# Minibinder mutations against a ribosomal protein/NADH dehydrogenase domain-containing protein

The target was a ribosomal protein/NADH dehydrogenase domain-containing protein from Sordariomyceta.

Target sequence: MSGKYAFTKALKEVRFLFCQTGEHSAATRSFVARAYPTMKKNNPQTPILLREAAGTLPKVYARYEFGVEKSQSLEGLSDKQIEDTVTTLVKNGA

Starting binder sequence: SRLLPYYDKAWKVLYSGKSKKEIREAAALMRRDFKKIFKKLGISERETKEFFEWLRIFKNLMIERQ

A model of the two together, with the target as the first chain:
């Protein structure tokens, strides 16, 4: 991951949900592990929450200003597709 | 964030690990030492939890690559 993650100012929180061991979450686990430090480095004030739950399918949530929330399933996506999905969600806002 | 140097350190240490055992031991030491440091610095519970959740995931990924 060489890209820069610059979050929109409207974004108040990002949350990743995934399974610790399930194959359906393997790409999400890989993306989070490699991209998280860069996301924190470039957006030090924005909470980025990692939530593991047994049997859950991978998903990313974004909470924006004024109570707006969006989410996207990450199931079946490659590492690059996950990167593109997350990038759209964190840059484009509500 | 005051945690940026610690994210950088954890990445460098675990990425350079040469065995599953070495990676597990390094992660355990950092968790113990960084908990004390974060408490002394007044790092919030939220930021502390965020860091250690990431650390565990990164450690497991590095172990799997061995």
């Amino acid at each position: 991951m060489s890209g820069k993650y610059a979050f929109t100012k409207a974004l108040k929180e990002v949350r990743f949900l995934f399974c610790q061991t399930g194959e359906h979450s393997a790409a999400t686990r890989s993306f989070v592990a490699r991209a998280y430090p860069t996301m924190k480095k470039n957006n030090p004030q924005t909470p980025i929450l990692l939530r593991e739950a047994a049997g859950t399918l991978p998903k990313v949530y974004a909470r924006y200003e004024f109570g707006v929330e969006k989410s996207q399933s990450l199931e079946g996506l490659s590492d690059k597709q996950i990167e593109d999905t997350v990038t759209t969600l964190v840059k484009n806002g509500a | 964030s005051r945690l940026l140097p610690y994210y950088d350190k954890a990445w460098k240490v675990l990425y350079s690990g040469k065995s599953k055992k070495e990676i597990r031991e390094a992660a355990a030491l950092m968790r113990r030492d960084f908990k004390k440091i974060f408490k002394k610095l007044g790092i919030s519970e939220r930021e502390t939890k965020e860091f250690f959740e990431w650390l565990r995931i990164f450690k497991n990924l590095m172990i799997e690559r061995q």

All structures and binding effects described here were predicted by computation, and none was measured experimentally.

## Trial 1: R46Q

R46Q, in the binder's third helix, left computed binding about the same. Neither the starting design nor the variant had a reliable placement on the target, so the loss of positive charge could not be tied to any contact. The starting design remained the parent sequence.

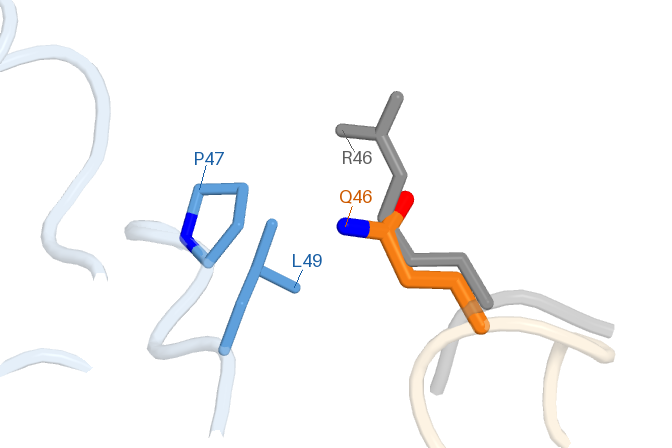
R46Q is shown near target P47 and L49, with the old side chain gray, the new one orange and target residues blue. These views use one predicted model apiece and draw its polar contacts as dashes; the description keeps to bonds found in a majority of the models.

## Trial 2: I57G

I57G was predicted to weaken binding and was dropped. The binding mode stayed uncertain, leaving no contacts to explain the result. Glycine has no side chain and tends to destabilize helices, which may have mattered at this position in helix 3.

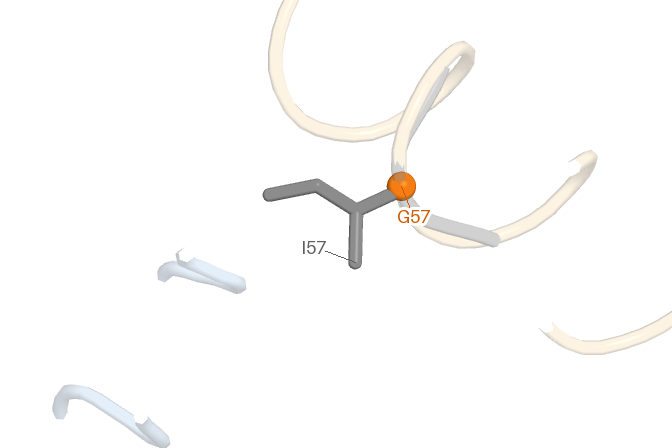
I57G is shown with the old binder laid onto the new pose and no target residue close enough to draw.

## Trial 3: S1V

Predicted affinity was essentially unchanged by S1V, which was not kept. A nonpolar side chain replaced a small polar one in the binder's N-terminal loop, and the model still found no convincing way to dock the binder.

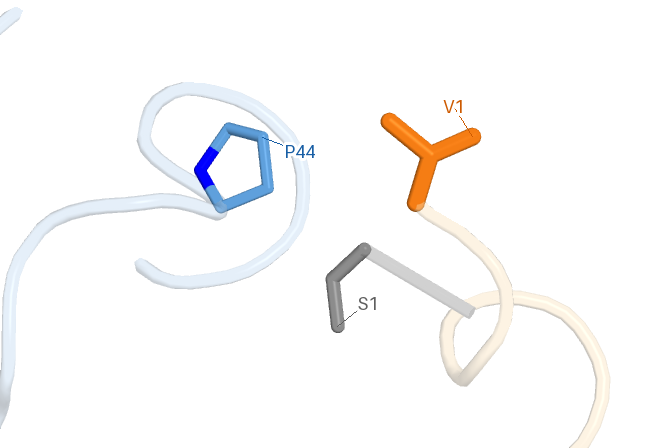
S1V is shown near target P44.

## Trial 4: E53M

With E53M, computed binding went up, and the variant became the parent sequence. The previously unsettled binder now took a defined pose, with M53 in helix 3 resting against the target's strand residue L50. A flexible, nonpolar methionine probably suited that leucine better than a charged glutamate, which is costly to shield from water.

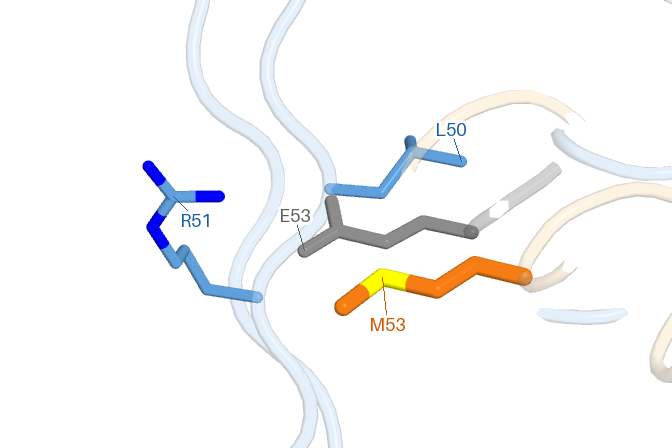
E53M is shown beside target L50 and R51.

## Trial 5: F58W

F58W decreased predicted affinity, so the phenylalanine stayed. In the parent sequence, F58 in helix 3 lay against A33 on a target helix, whereas the variant could not be placed reliably. The larger tryptophan ring may have been too bulky for that close approach.

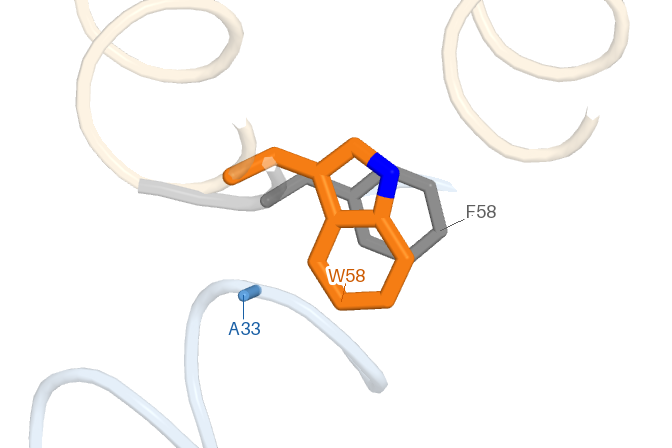
F58W is shown beside target A33.

## Trial 6: W54V

Computed binding went down sharply with W54V, and the mutation was discarded. W54, in the binder's helix 3, had packed against target Y36 and P37 and hydrogen-bonded to the backbone of target A33. With valine, the pose became uncertain. A short, branched side chain probably could not replace an aromatic ring against this helical surface.

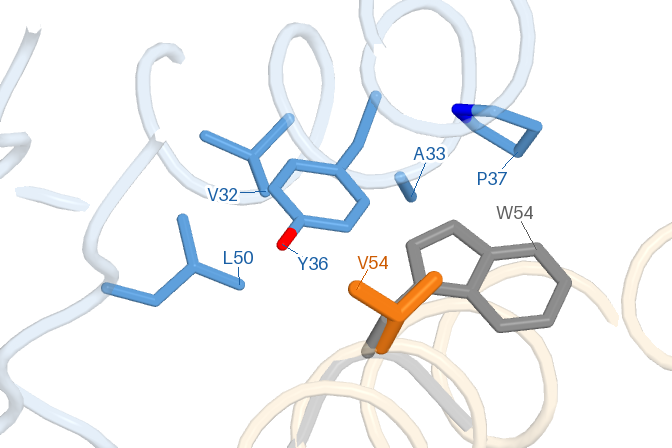
The W54V variant is laid onto the earlier design's pose, near target V32, A33, Y36, P37 and L50.

## Trial 7: R56N

R56N was predicted to weaken binding and was not carried forward. The arginine in helix 3 had formed a salt bridge with E52 on a target strand. Asparagine is shorter and neutral, so loss of that charge pairing plausibly explained why the variant had no dependable pose.

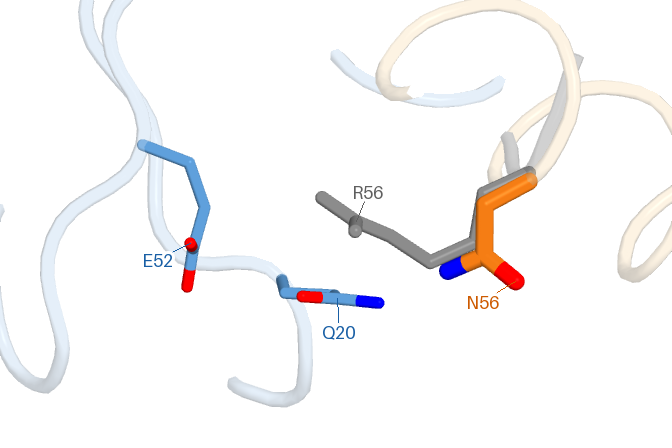
R56N is shown near target Q20 and E52.

## Trial 8: E50F

E50F caused a large decrease in predicted affinity and was rejected. The binder's E50, in helix 3, had only grazed target Y36, I48 and L49, yet the variant lacked a settled binding mode. Such light contacts did not explain the size of the effect, though the ring's bulk or the missing negative charge may have contributed.

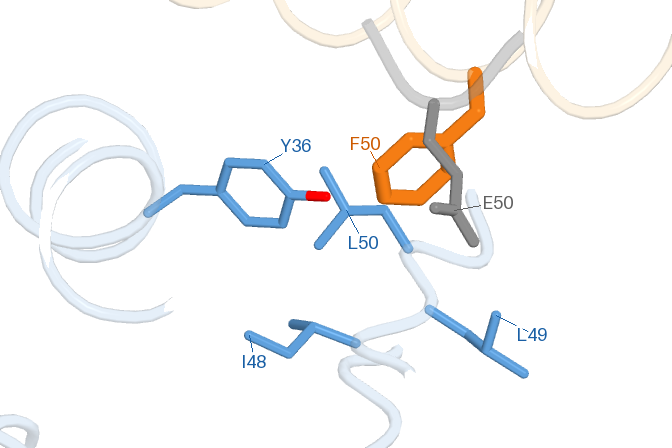
E50F is shown among target Y36, I48, L49 and L50.

## Trial 9: R46H

R46H made no appreciable difference to computed binding, and the parent sequence was retained. The arginine had brushed target P47 and L49, and the histidine made similarly faint contact with target L49 and R51. Elsewhere, binder L4 and Y7 gained packing against target K40, and binder E50 gained a hydrogen bond to the backbone of target L50, without a net predicted benefit.

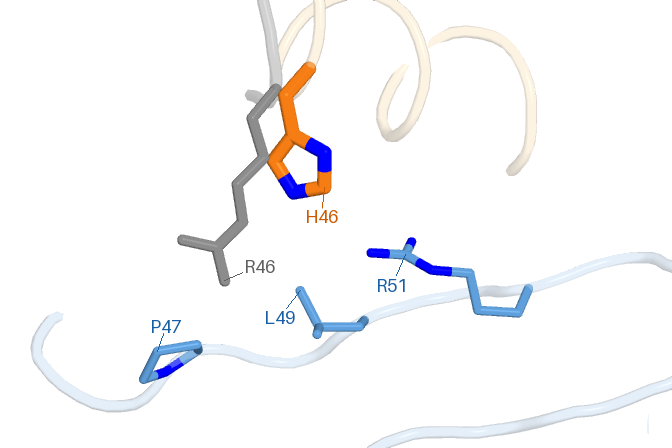
R46H is shown near target P47, L49 and R51.

## Trial 10: R46N

Predicted affinity also held level with R46N, which was set aside. Asparagine gave up the arginine's marginal contacts and made no lasting ones of its own, while binder R56 picked up a hydrogen bond to target Q20. Position 46 appeared to contribute little to the interface.

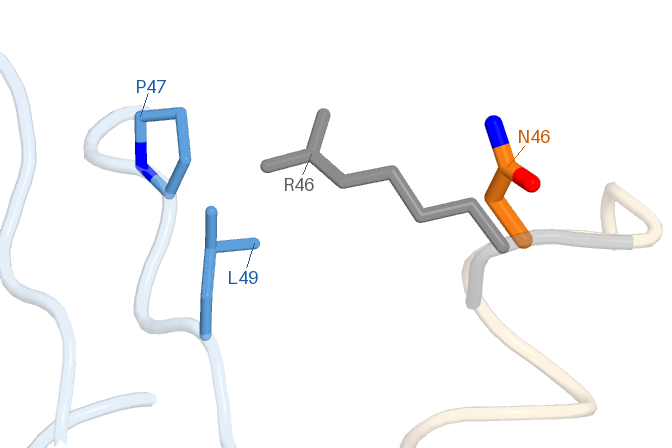
R46N is shown near target P47 and L49.

## Trial 11: I57E

I57E was predicted to weaken binding greatly and was dropped. In the parent sequence, binder I57 sat against target F18 and R29, whereas the variant had no reliable pose. Although glutamate can pair with arginine, placing a charge beside the phenylalanine ring and near the acidic target E52 was probably unfavorable.

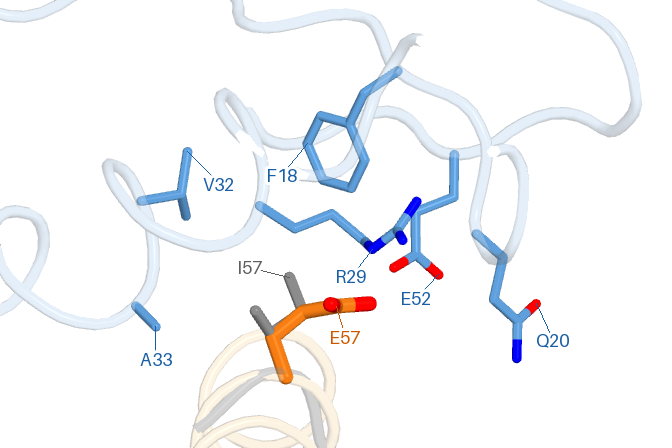
The I57E variant is laid onto the earlier design's pose, near target F18, Q20, R29, V32, A33 and E52.

## Trial 12: I57Y

Computed binding went down with I57Y, and this mutation was also discarded. The isoleucine's packing against target F18 and R29 gave way to an uncertain placement. Tyrosine offered plenty of nonpolar surface, so the result suggested a shortage of room for its ring.

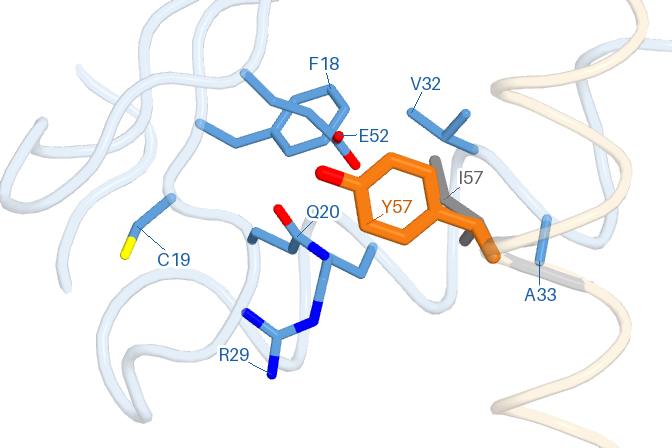
The I57Y variant is laid onto the earlier design's pose, near target F18, C19, Q20, R29, V32, A33 and E52.

## Trial 13: W11I

W11I left predicted affinity about where it was and was not adopted. W11, in the binder's first helix, had packed against target R34 and P37, while isoleucine only skimmed P37. The tryptophan's broader contact apparently added little in this parent sequence.

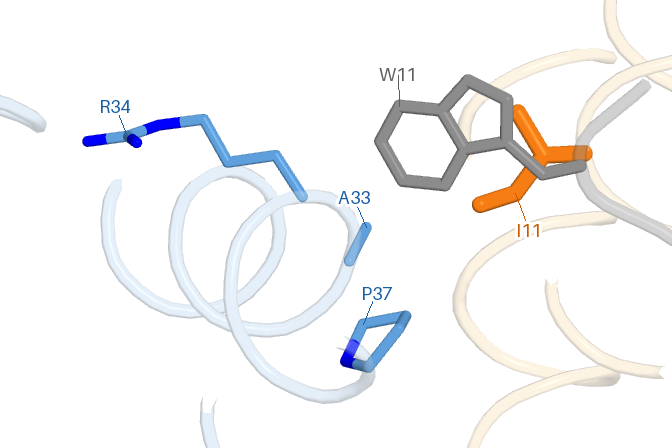
W11I is shown near target A33, R34 and P37.

## Trial 14: R56M

Predicted affinity decreased with R56M, so the arginine was kept. Methionine retained much of its length but could not form the salt bridge with target E52, and the pose became doubtful. Together with R56N, this suggested that the positive charge mattered more than reach alone.

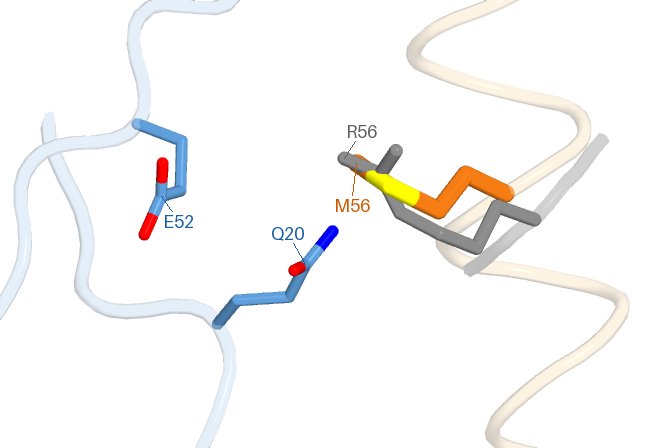
R56M is shown near target Q20 and E52.

## Trial 15: E50R

E50R sent computed binding steeply down and was rejected. The glutamate's slight contacts with target Y36, I48 and L49 again offered little explanation for the loss of a defined pose. Both replacements at binder position 50 added bulk and removed negative charge, and arginine may also have been repelled by the nearby target K40.

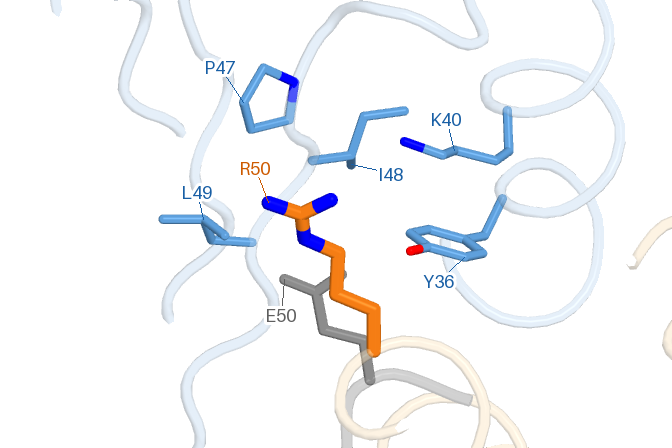
E50R is shown among target Y36, K40, P47, I48 and L49.

## Trial 16: L61M

L61M was predicted to have little effect on binding, and the parent sequence stood. Near the end of helix 3, methionine kept the leucine's contact with target A33 and also reached target S30, while binder W11 lost its packing against target P37. Either nonpolar side chain seemed adequate here.

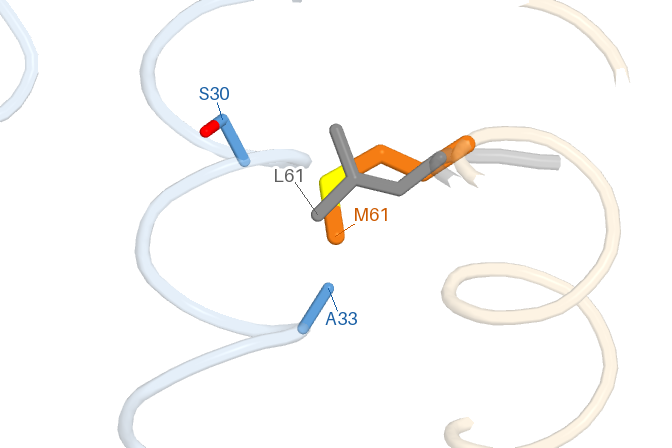
L61M is shown beside target S30 and A33.

## Trial 17: W54F

W54F increased predicted affinity and joined E53M in the new parent sequence. Phenylalanine still packed against target Y36 but lacked the tryptophan's contact with P37 and its hydrogen bond to the A33 backbone.

Contacts also shifted at the binder's N-terminal end. S1 reached target P44, and L4 and Y7 packed against target K40, while Y7 left target P37 and W11 left target R34. Given the result with valine, the position seemed to need an aromatic ring, and the smaller ring may have let the binder settle more comfortably.

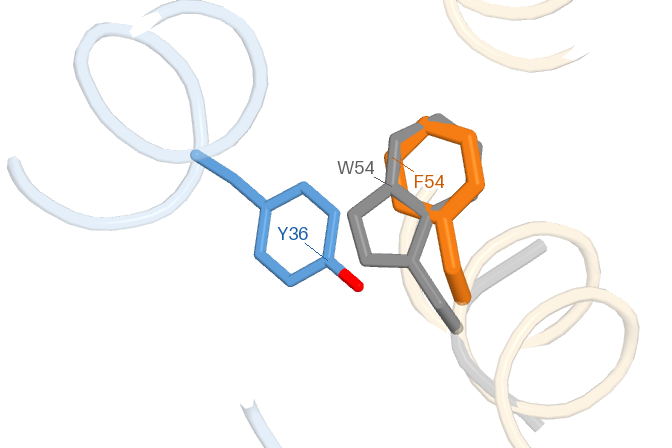
W54F is shown beside target Y36, with the old binder laid onto the new pose.

## Trial 18: Y7F

Computed binding barely moved with Y7F, which was not retained. Both rings packed against target Y36 and K40 from helix 1, suggesting that the tyrosine hydroxyl was dispensable. Binder E50 gained packing against target L49 with no clear predicted advantage.

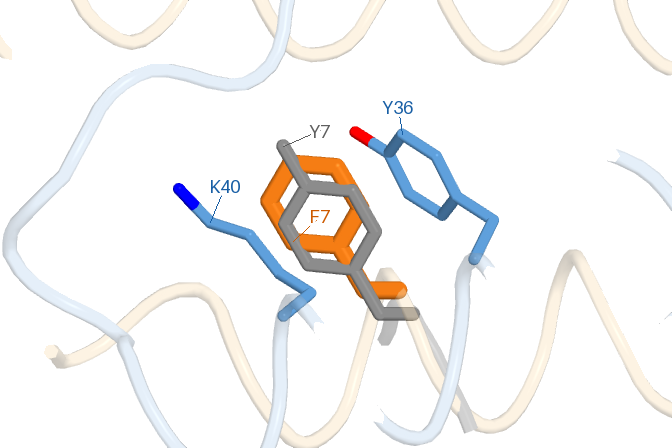
Y7F is shown beside target Y36 and K40.

## Trial 19: I57A

I57A was predicted to strengthen binding substantially and was carried forward. In this parent sequence, the isoleucine had contacted target F18, L50 and E52, and alanine kept only L50 and E52. Elsewhere, binder W11 gained packing against target Y36, and binder E50 against target L49. Binder Y15 took over from W11 in hydrogen-bonding to the target's A33 backbone, and binder M53 lost contact with target L50.

The small side chain may have allowed helix 3 to seat better. Alanine avoids the bulk of tyrosine and the charge of glutamate and, unlike glycine, favors a helix, although those alternatives were tried in earlier parent sequences.

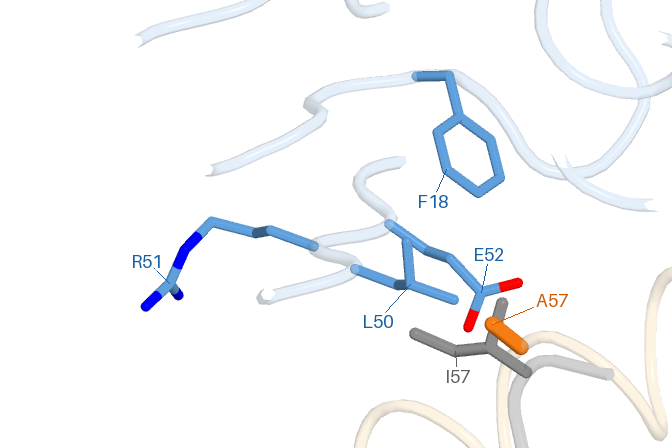
I57A is shown near target F18, L50, R51 and E52.

## Final design: E53M+W54F+I57A

The best design overall was E53M+W54F+I57A, with a confidently modelled interface and far stronger computed binding than the starting design.

Final binder sequence: SRLLPYYDKAWKVLYSGKSKKEIREAAALMRRDFKKIFKKLGISERETKEFFMFLRAFKNLMIERQ

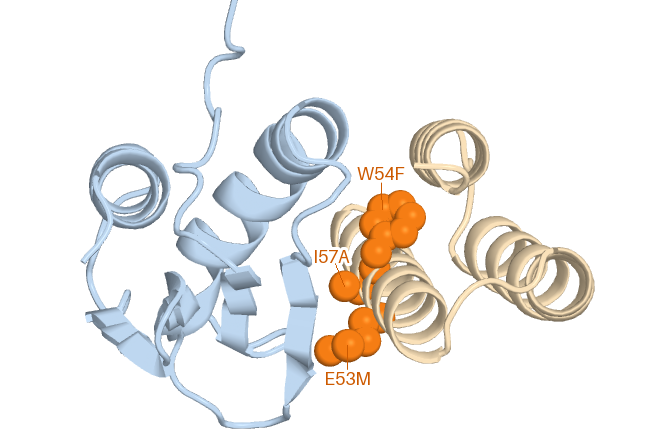
The whole final complex is shown with the target pale blue, the binder pale orange and the side chains that differ from the start as orange spheres.

## What the predictions favored against this target

The predictions favored a nonpolar face on binder helix 3, spanning the target's helical V32, A33, Y36 and P37 and its strand residues L49 to E52. That meant methionine at binder position 53, against target L49 and R51, and phenylalanine at 54, against target Y36. Alanine suited position 57, beside target L50 and E52, and phenylalanine suited 58, bridging the helix and strand.

Charge pairing was favored around that face. In the final model, binder E50 formed a salt bridge with target K40 and a hydrogen bond to the backbone of target I48, while binder R56 paired with target E52. Helix 1 added packing from L4, Y7 and W11 and an untested salt bridge from D8 to target K41. Binder positions 1, 7, 11, 46 and 61 tolerated the substitutions tried.

The predictions argued against phenylalanine or arginine at binder position 50, valine at 54, loss of the positive charge at 56, glycine, glutamate or tyrosine at 57, and tryptophan at 58.